The target is a DUF6950 domain-containing protein from Hyphomicrobiales.

Target sequence: MTIEEFMTAEAAKPFRWGKTDCASTADRWVRIVTGFSPMSVFGRQHQTEEEARQWLREPGSIAVAVNRVMRASGFRKTKEPASGDVGLIIHDGKLCMAIHTGSIWFSRDENGLIGAPLNSVWKAWRIECL

Starting nanobody, numbered sequentially along the chain: QVQLQESGGGLVQAGGSLTLSCAVSGLTISYNTMGWFRQAPGKEREFVAAIMWSVDFTYYTDSVKGRFTISRDNAKNTVFLQMNSLKPEDTAVYYCAASQGSFYTLSPRPENYDYWGQGTQVTVSS

All structures here are computer models, and every effect on binding is predicted from them rather than measured.

Suppose the binder takes F to I at position 57, F to H at 103 and Y to D at 104. What happens to binding?

Prediction: Binding decreases, and the starting design remains the reference. F57 originally rests against target M7 and I104, F103 against target H91 and I114, and Y104 forms a backbone hydrogen bond with target G115. The variant has no reliable pose. Losing three aromatic rings may cost too much nonpolar contact, but no single replacement can be blamed.

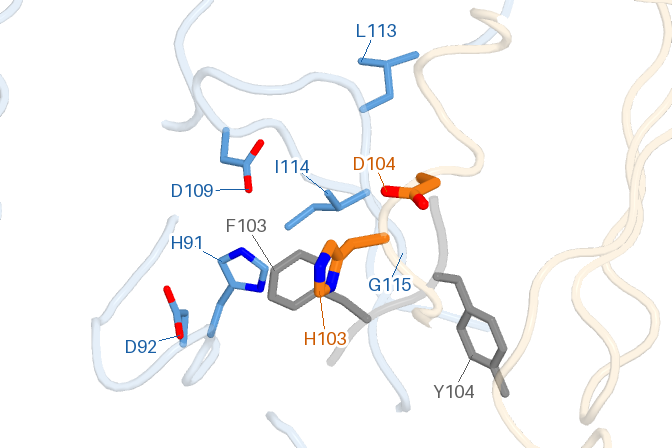
F to H at 103 and Y to D at 104, overlaid on the earlier pose near target H91, I114 and G115, with old side chains gray, new ones orange and target residues blue. Throughout, dashed lines are the polar contacts of just the one model drawn; the text follows the consensus of the predictions, so the two can differ.

Is I to S at position 29 with P to K at 108 a gain, a loss or neutral for binding?

Prediction: A loss. Neither original residue holds a steady target contact, so contacts do not explain why the variant cannot be placed with confidence. Removing proline might loosen the CDR3 loop.

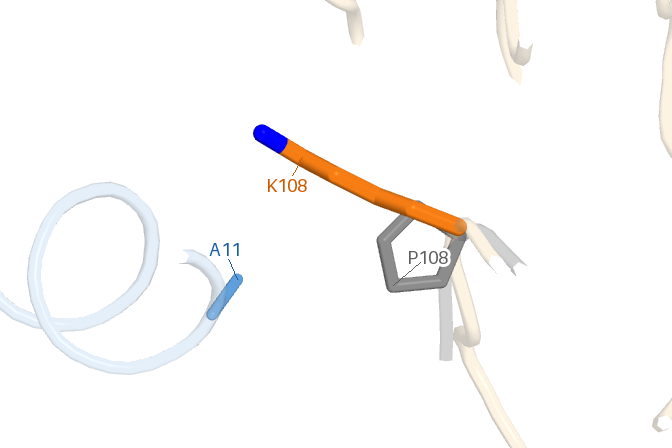
P to K at 108, overlaid on the earlier pose near target A11.

Would D to G at position 56, Y to D at 104 and T to R at 105 be worth keeping?

Prediction: Yes, binding improves, and this variant becomes the reference. T105 only grazed target L113, whereas the long, positive R105 forms a salt bridge with target D109 and lies against target N111. D104 keeps the backbone bond to target G115, and G56 gives up a faint contact with target S103. The pose shifts: binder M52 moves from target I104 to L113 and I114, binder Y59 reaches target A12, and binder L106 leaves target F106 and I114. The salt bridge is a plausible contributor, though its effect is not isolated.

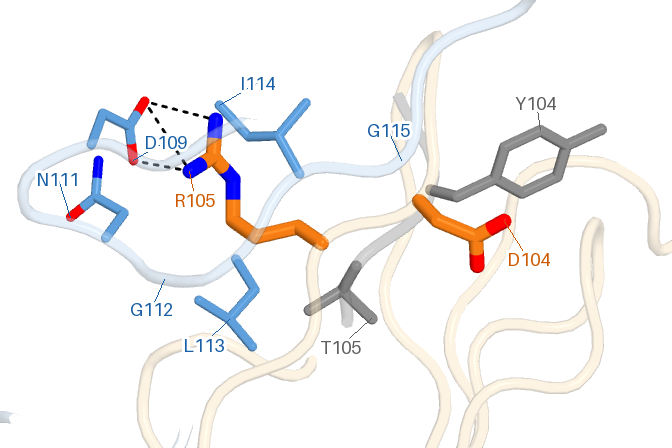
Y to D at 104 and T to R at 105, with target D109, N111 and G115.

What happens to binding with I to S at position 29 and R to K at 109?

Prediction: It likely goes up, and both replacements join the reference. S29 makes no steady target contact, and K109 preserves arginine's hydrogen bond to the backbone of target E110. The new contact is elsewhere, a hydrogen bond from binder Y59 to the backbone of target A11. Since S29 is tolerated here, suspicion for the earlier loss falls on K108, although the background differs.

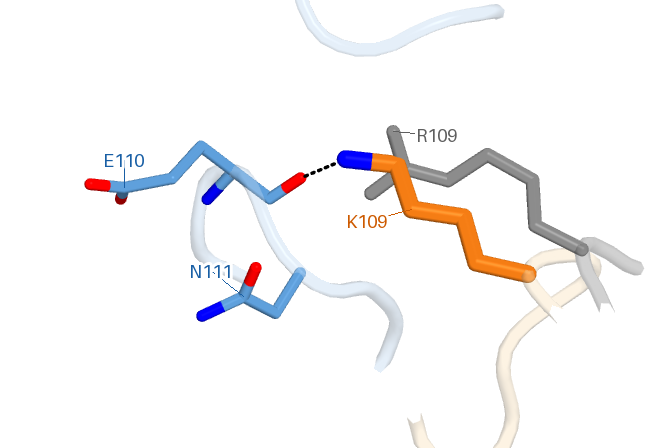
R to K at 109, with target E110 and N111.

Suppose we introduce S to G at position 30 and S to D at 54. How does binding respond?

Prediction: Binding decreases sharply, so the reference stands. S30 has no stable contact, and S54 just brushes target I104. The variant yields no dependable pose. A charge beside that nonpolar side chain could be unfavorable, or glycine could loosen CDR1.

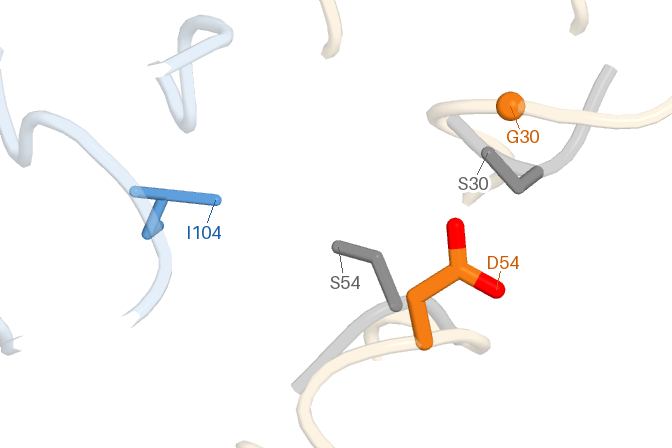
S to D at 54 and S to G at 30, overlaid on the earlier pose near target I104.

Does S to I at position 54 with S to G at 107 count as a gain, a loss or neutral?

Prediction: A large loss, with no convincing pose. In the reference, S107 hydrogen-bonds to the backbone of target N111, and glycine has no hydroxyl to offer. With both charged and nonpolar residues at 54 appearing in losses, that position may need to stay small, but neither was tried alone.

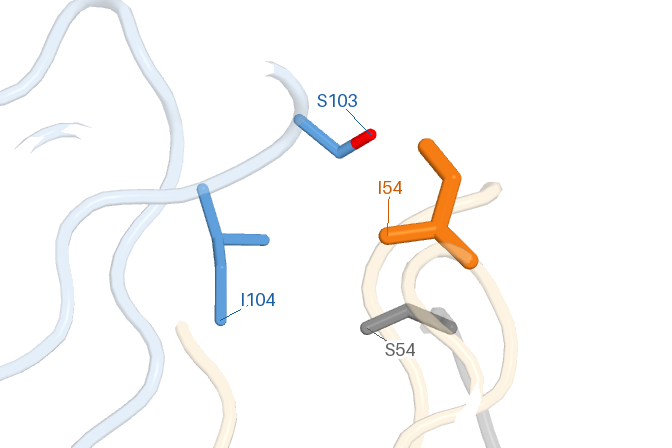
S to I at 54, with target S103 and I104.

If Y to L at position 31 and F to N at 57 were adopted, would they be worth keeping?

Prediction: No, binding declines steeply. Y31 leans on target P117, while F57 covers target M7, T8, A11 and L113. A small, polar asparagine seems poorly suited to that largely nonpolar patch, though the variant's pose is too uncertain to tell.

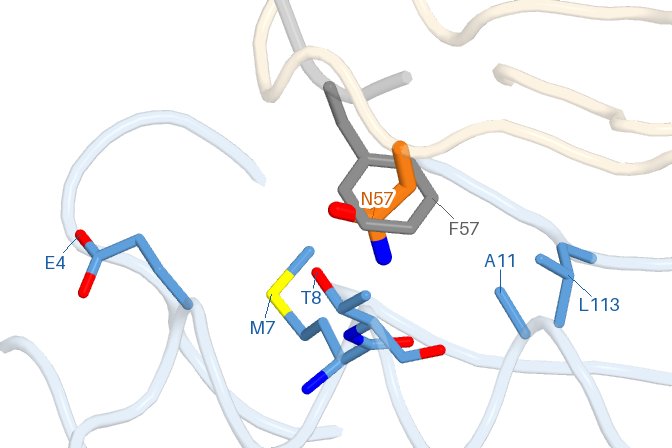
F to N at 57, with target M7, T8, A11 and L113.

Where does binding go with Y to I at position 31 and T to A at 33?

Prediction: It likely rises, making this variant the reference. I31 gives up the contact with target P117, and position 33 has no steady contact before or after. Binder Y59, R105 and N112 gain contacts with target T8, I114 and N111, respectively, while the hydrogen bonds from binder Y59 and S107 disappear. The benefit appears indirect. Y31 is dispensable here, which points toward N57 as the problem in the previous variant.

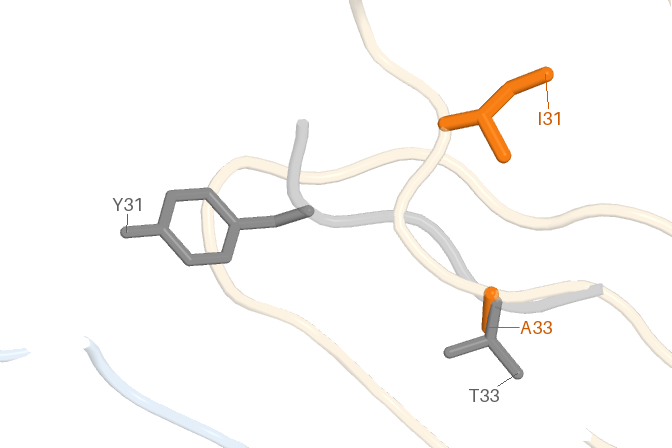
Y to I at 31 and T to A at 33, with the old binder overlaid on the new pose and no target residue close enough to draw.

Suppose the binder takes V to I at position 55 and Y to M at 59. What follows for binding?

Prediction: Binding decreases greatly. I55 touches target I104 just as valine did. Y59 lay along target helix residues T8, A11 and A12, but M59 turns to target L113. Binder F57 picks up target T8 and A11, and R105 hydrogen-bonds to target H91, while binder N112 loses target N111. Taking the broad tyrosine ring off the helix is the likelier cost.

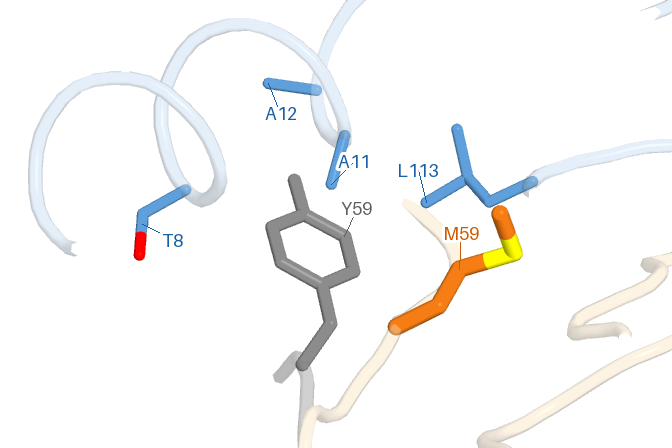
Y to M at 59, with target T8, A11, A12 and L113.

Is F to W at position 57 with F to N at 103 a gain, a loss or neutral?

Prediction: A large loss, and no trustworthy pose emerges. F57 now contacts target M7, and F103 spans target H91, I114, A116 and P117. Asparagine probably cannot cover that surface, and tryptophan may be too bulky at 57.

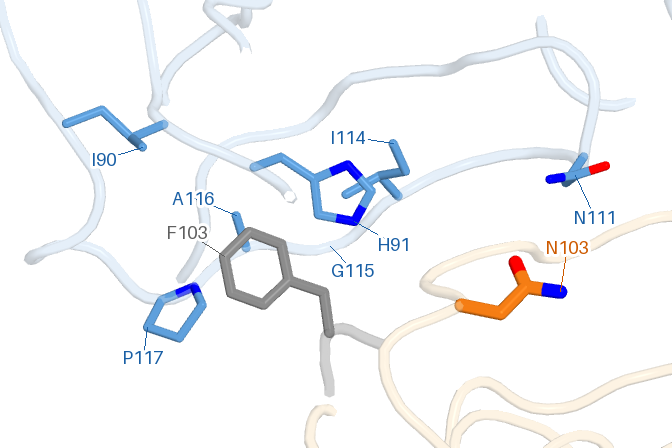
F to N at 103, overlaid on the earlier pose among target H91, I114, A116 and P117.

Would D to L at position 104 and R to S at 105 earn a place in the binder?

Prediction: No, binding declines heavily, and the complex is not reliably modelled. D104 bonds to target G115 through its backbone, which leucine could also do in principle. Serine, however, cannot reproduce the salt bridge from R105 to target D109 and is probably too short to reach target I114.

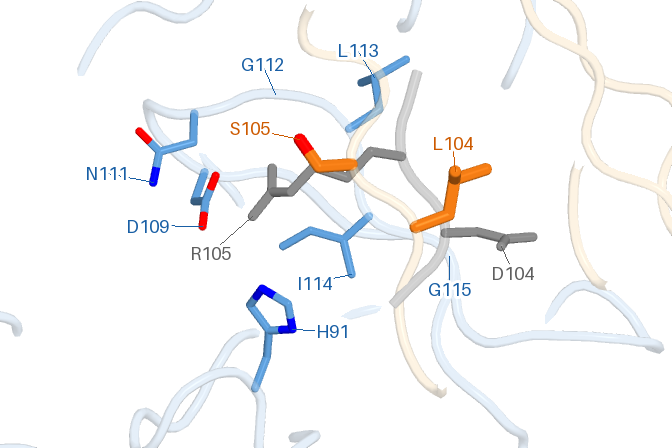
D to L at 104 and R to S at 105, with target D109, I114 and G115.

What happens to binding with D to Y at position 104 and R to T at 105?

Prediction: It likely falls a long way, again without a settled pose. These replacements restore the starting residues and remove the charge that pairs with target D109. This supports the value of D104 and R105 together, without separating their roles.

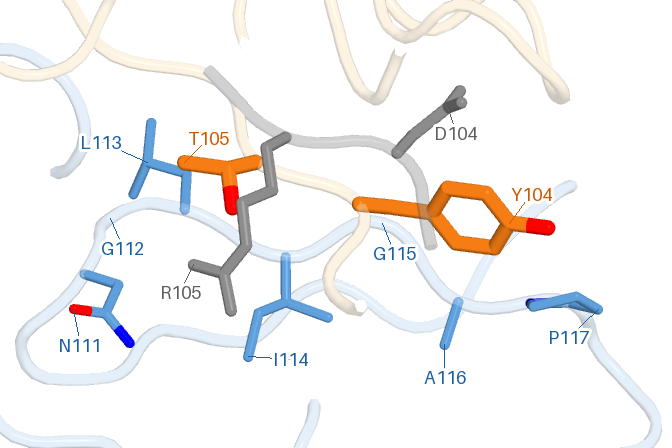
D to Y at 104 and R to T at 105, with target L113, I114 and G115.

Suppose we introduce F to L at position 57, Y to R at 59 and F to V at 103. What does binding do?

Prediction: Binding decreases. L57 keeps target M7 and adds target A11 and F106. R59 only skims target A11, K13 and P14 instead of lying along the helix, and V103 keeps target H91, I114 and A116 but loses P117. New hydrogen bonds from binder R105, S107 and K109 do not compensate, suggesting that coverage by the rings matters more.

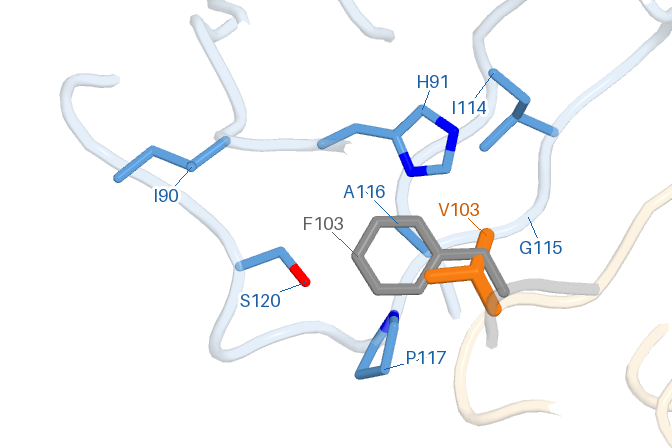
F to V at 103, with target H91, I114, A116 and P117.

Should F to M at position 103 with S to G at 107 be labelled a gain, a loss or neutral?

Prediction: A large loss, with the pose left uncertain. Methionine is nonpolar but lacks the flat ring that F103 sets against target H91, I114, A116 and P117. S107 now only brushes target N111 and G112, so any harm from glycine may come through loop flexibility.

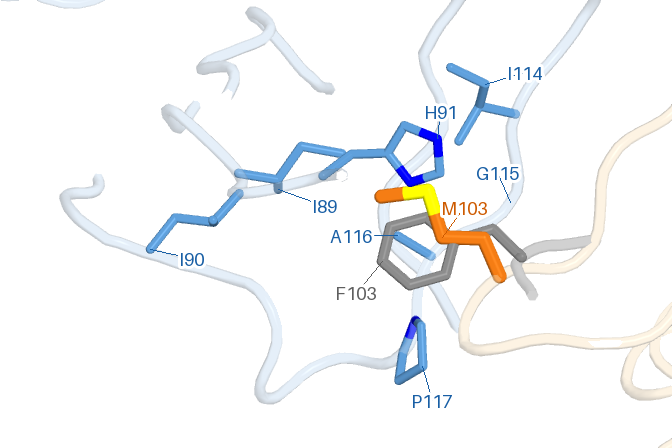
F to M at 103, with target H91, I114, A116 and P117.

Would D to T at position 104 and N to L at 112 be worth adopting?

Prediction: No, binding declines markedly. T104 retains the backbone bond to target G115, and L112 still touches target N111. Binder R105 and S107 gain hydrogen bonds, but binder M52 loses target L113 and I114, and Y59 loses target T8. The cost may therefore lie in CDR2, away from either replacement.

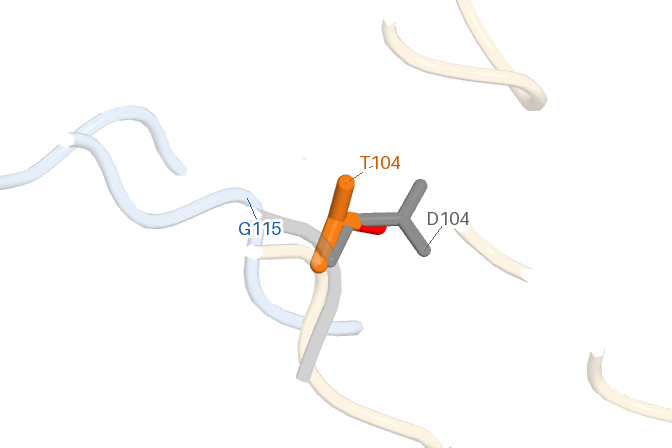
D to T at 104, with target G115.

The best design overall is the reference carrying S29, I31, A33, G56, D104, R105 and K109. It is predicted to bind far better than the start, with moderate confidence in its interface.

Final sequence: QVQLQESGGGLVQAGGSLTLSCAVSGLTSSINAMGWFRQAPGKEREFVAAIMWSVGFTYYTDSVKGRFTISRDNAKNTVFLQMNSLKPEDTAVYYCAASQGSFDRLSPKPENYDYWGQGTQVTVSS

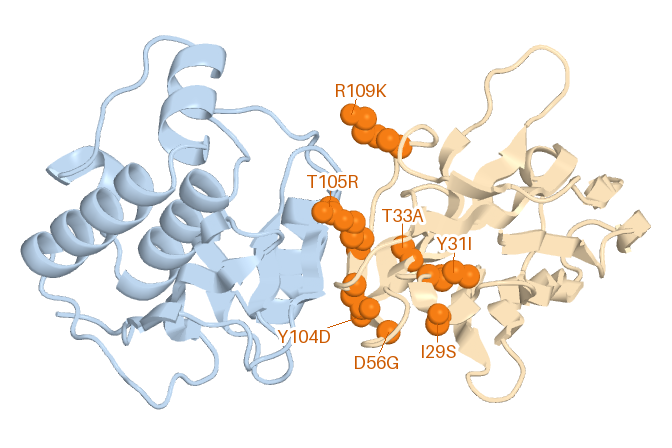
The whole final complex, with the target pale blue, the binder pale orange and side chains that differ from the start as orange spheres.

The predictions favor a binder whose CDR3 runs along the target strand, with backbone hydrogen bonds from D104 to target G115 and from L106 to target L113. They favor a long, positive side chain at binder position 105 for target D109, and phenylalanine at 103 to cover target H91, I114, A116 and P117. In CDR2, they favor nonpolar M52 against target L113 to G115, V55 against target I104, and the rings of F57 and Y59 along the target helix from M7 to A12. CDR1 needs no steady contact.

The modelled losses argue against replacing the rings at binder positions 57, 59 and 103, removing the D104 and R105 pair, enlarging S54, or putting glycine at 107. Extra hydrogen bonds do not appear to repay lost nonpolar contact. Because every variant combines replacements, these preferences for individual positions remain inferences.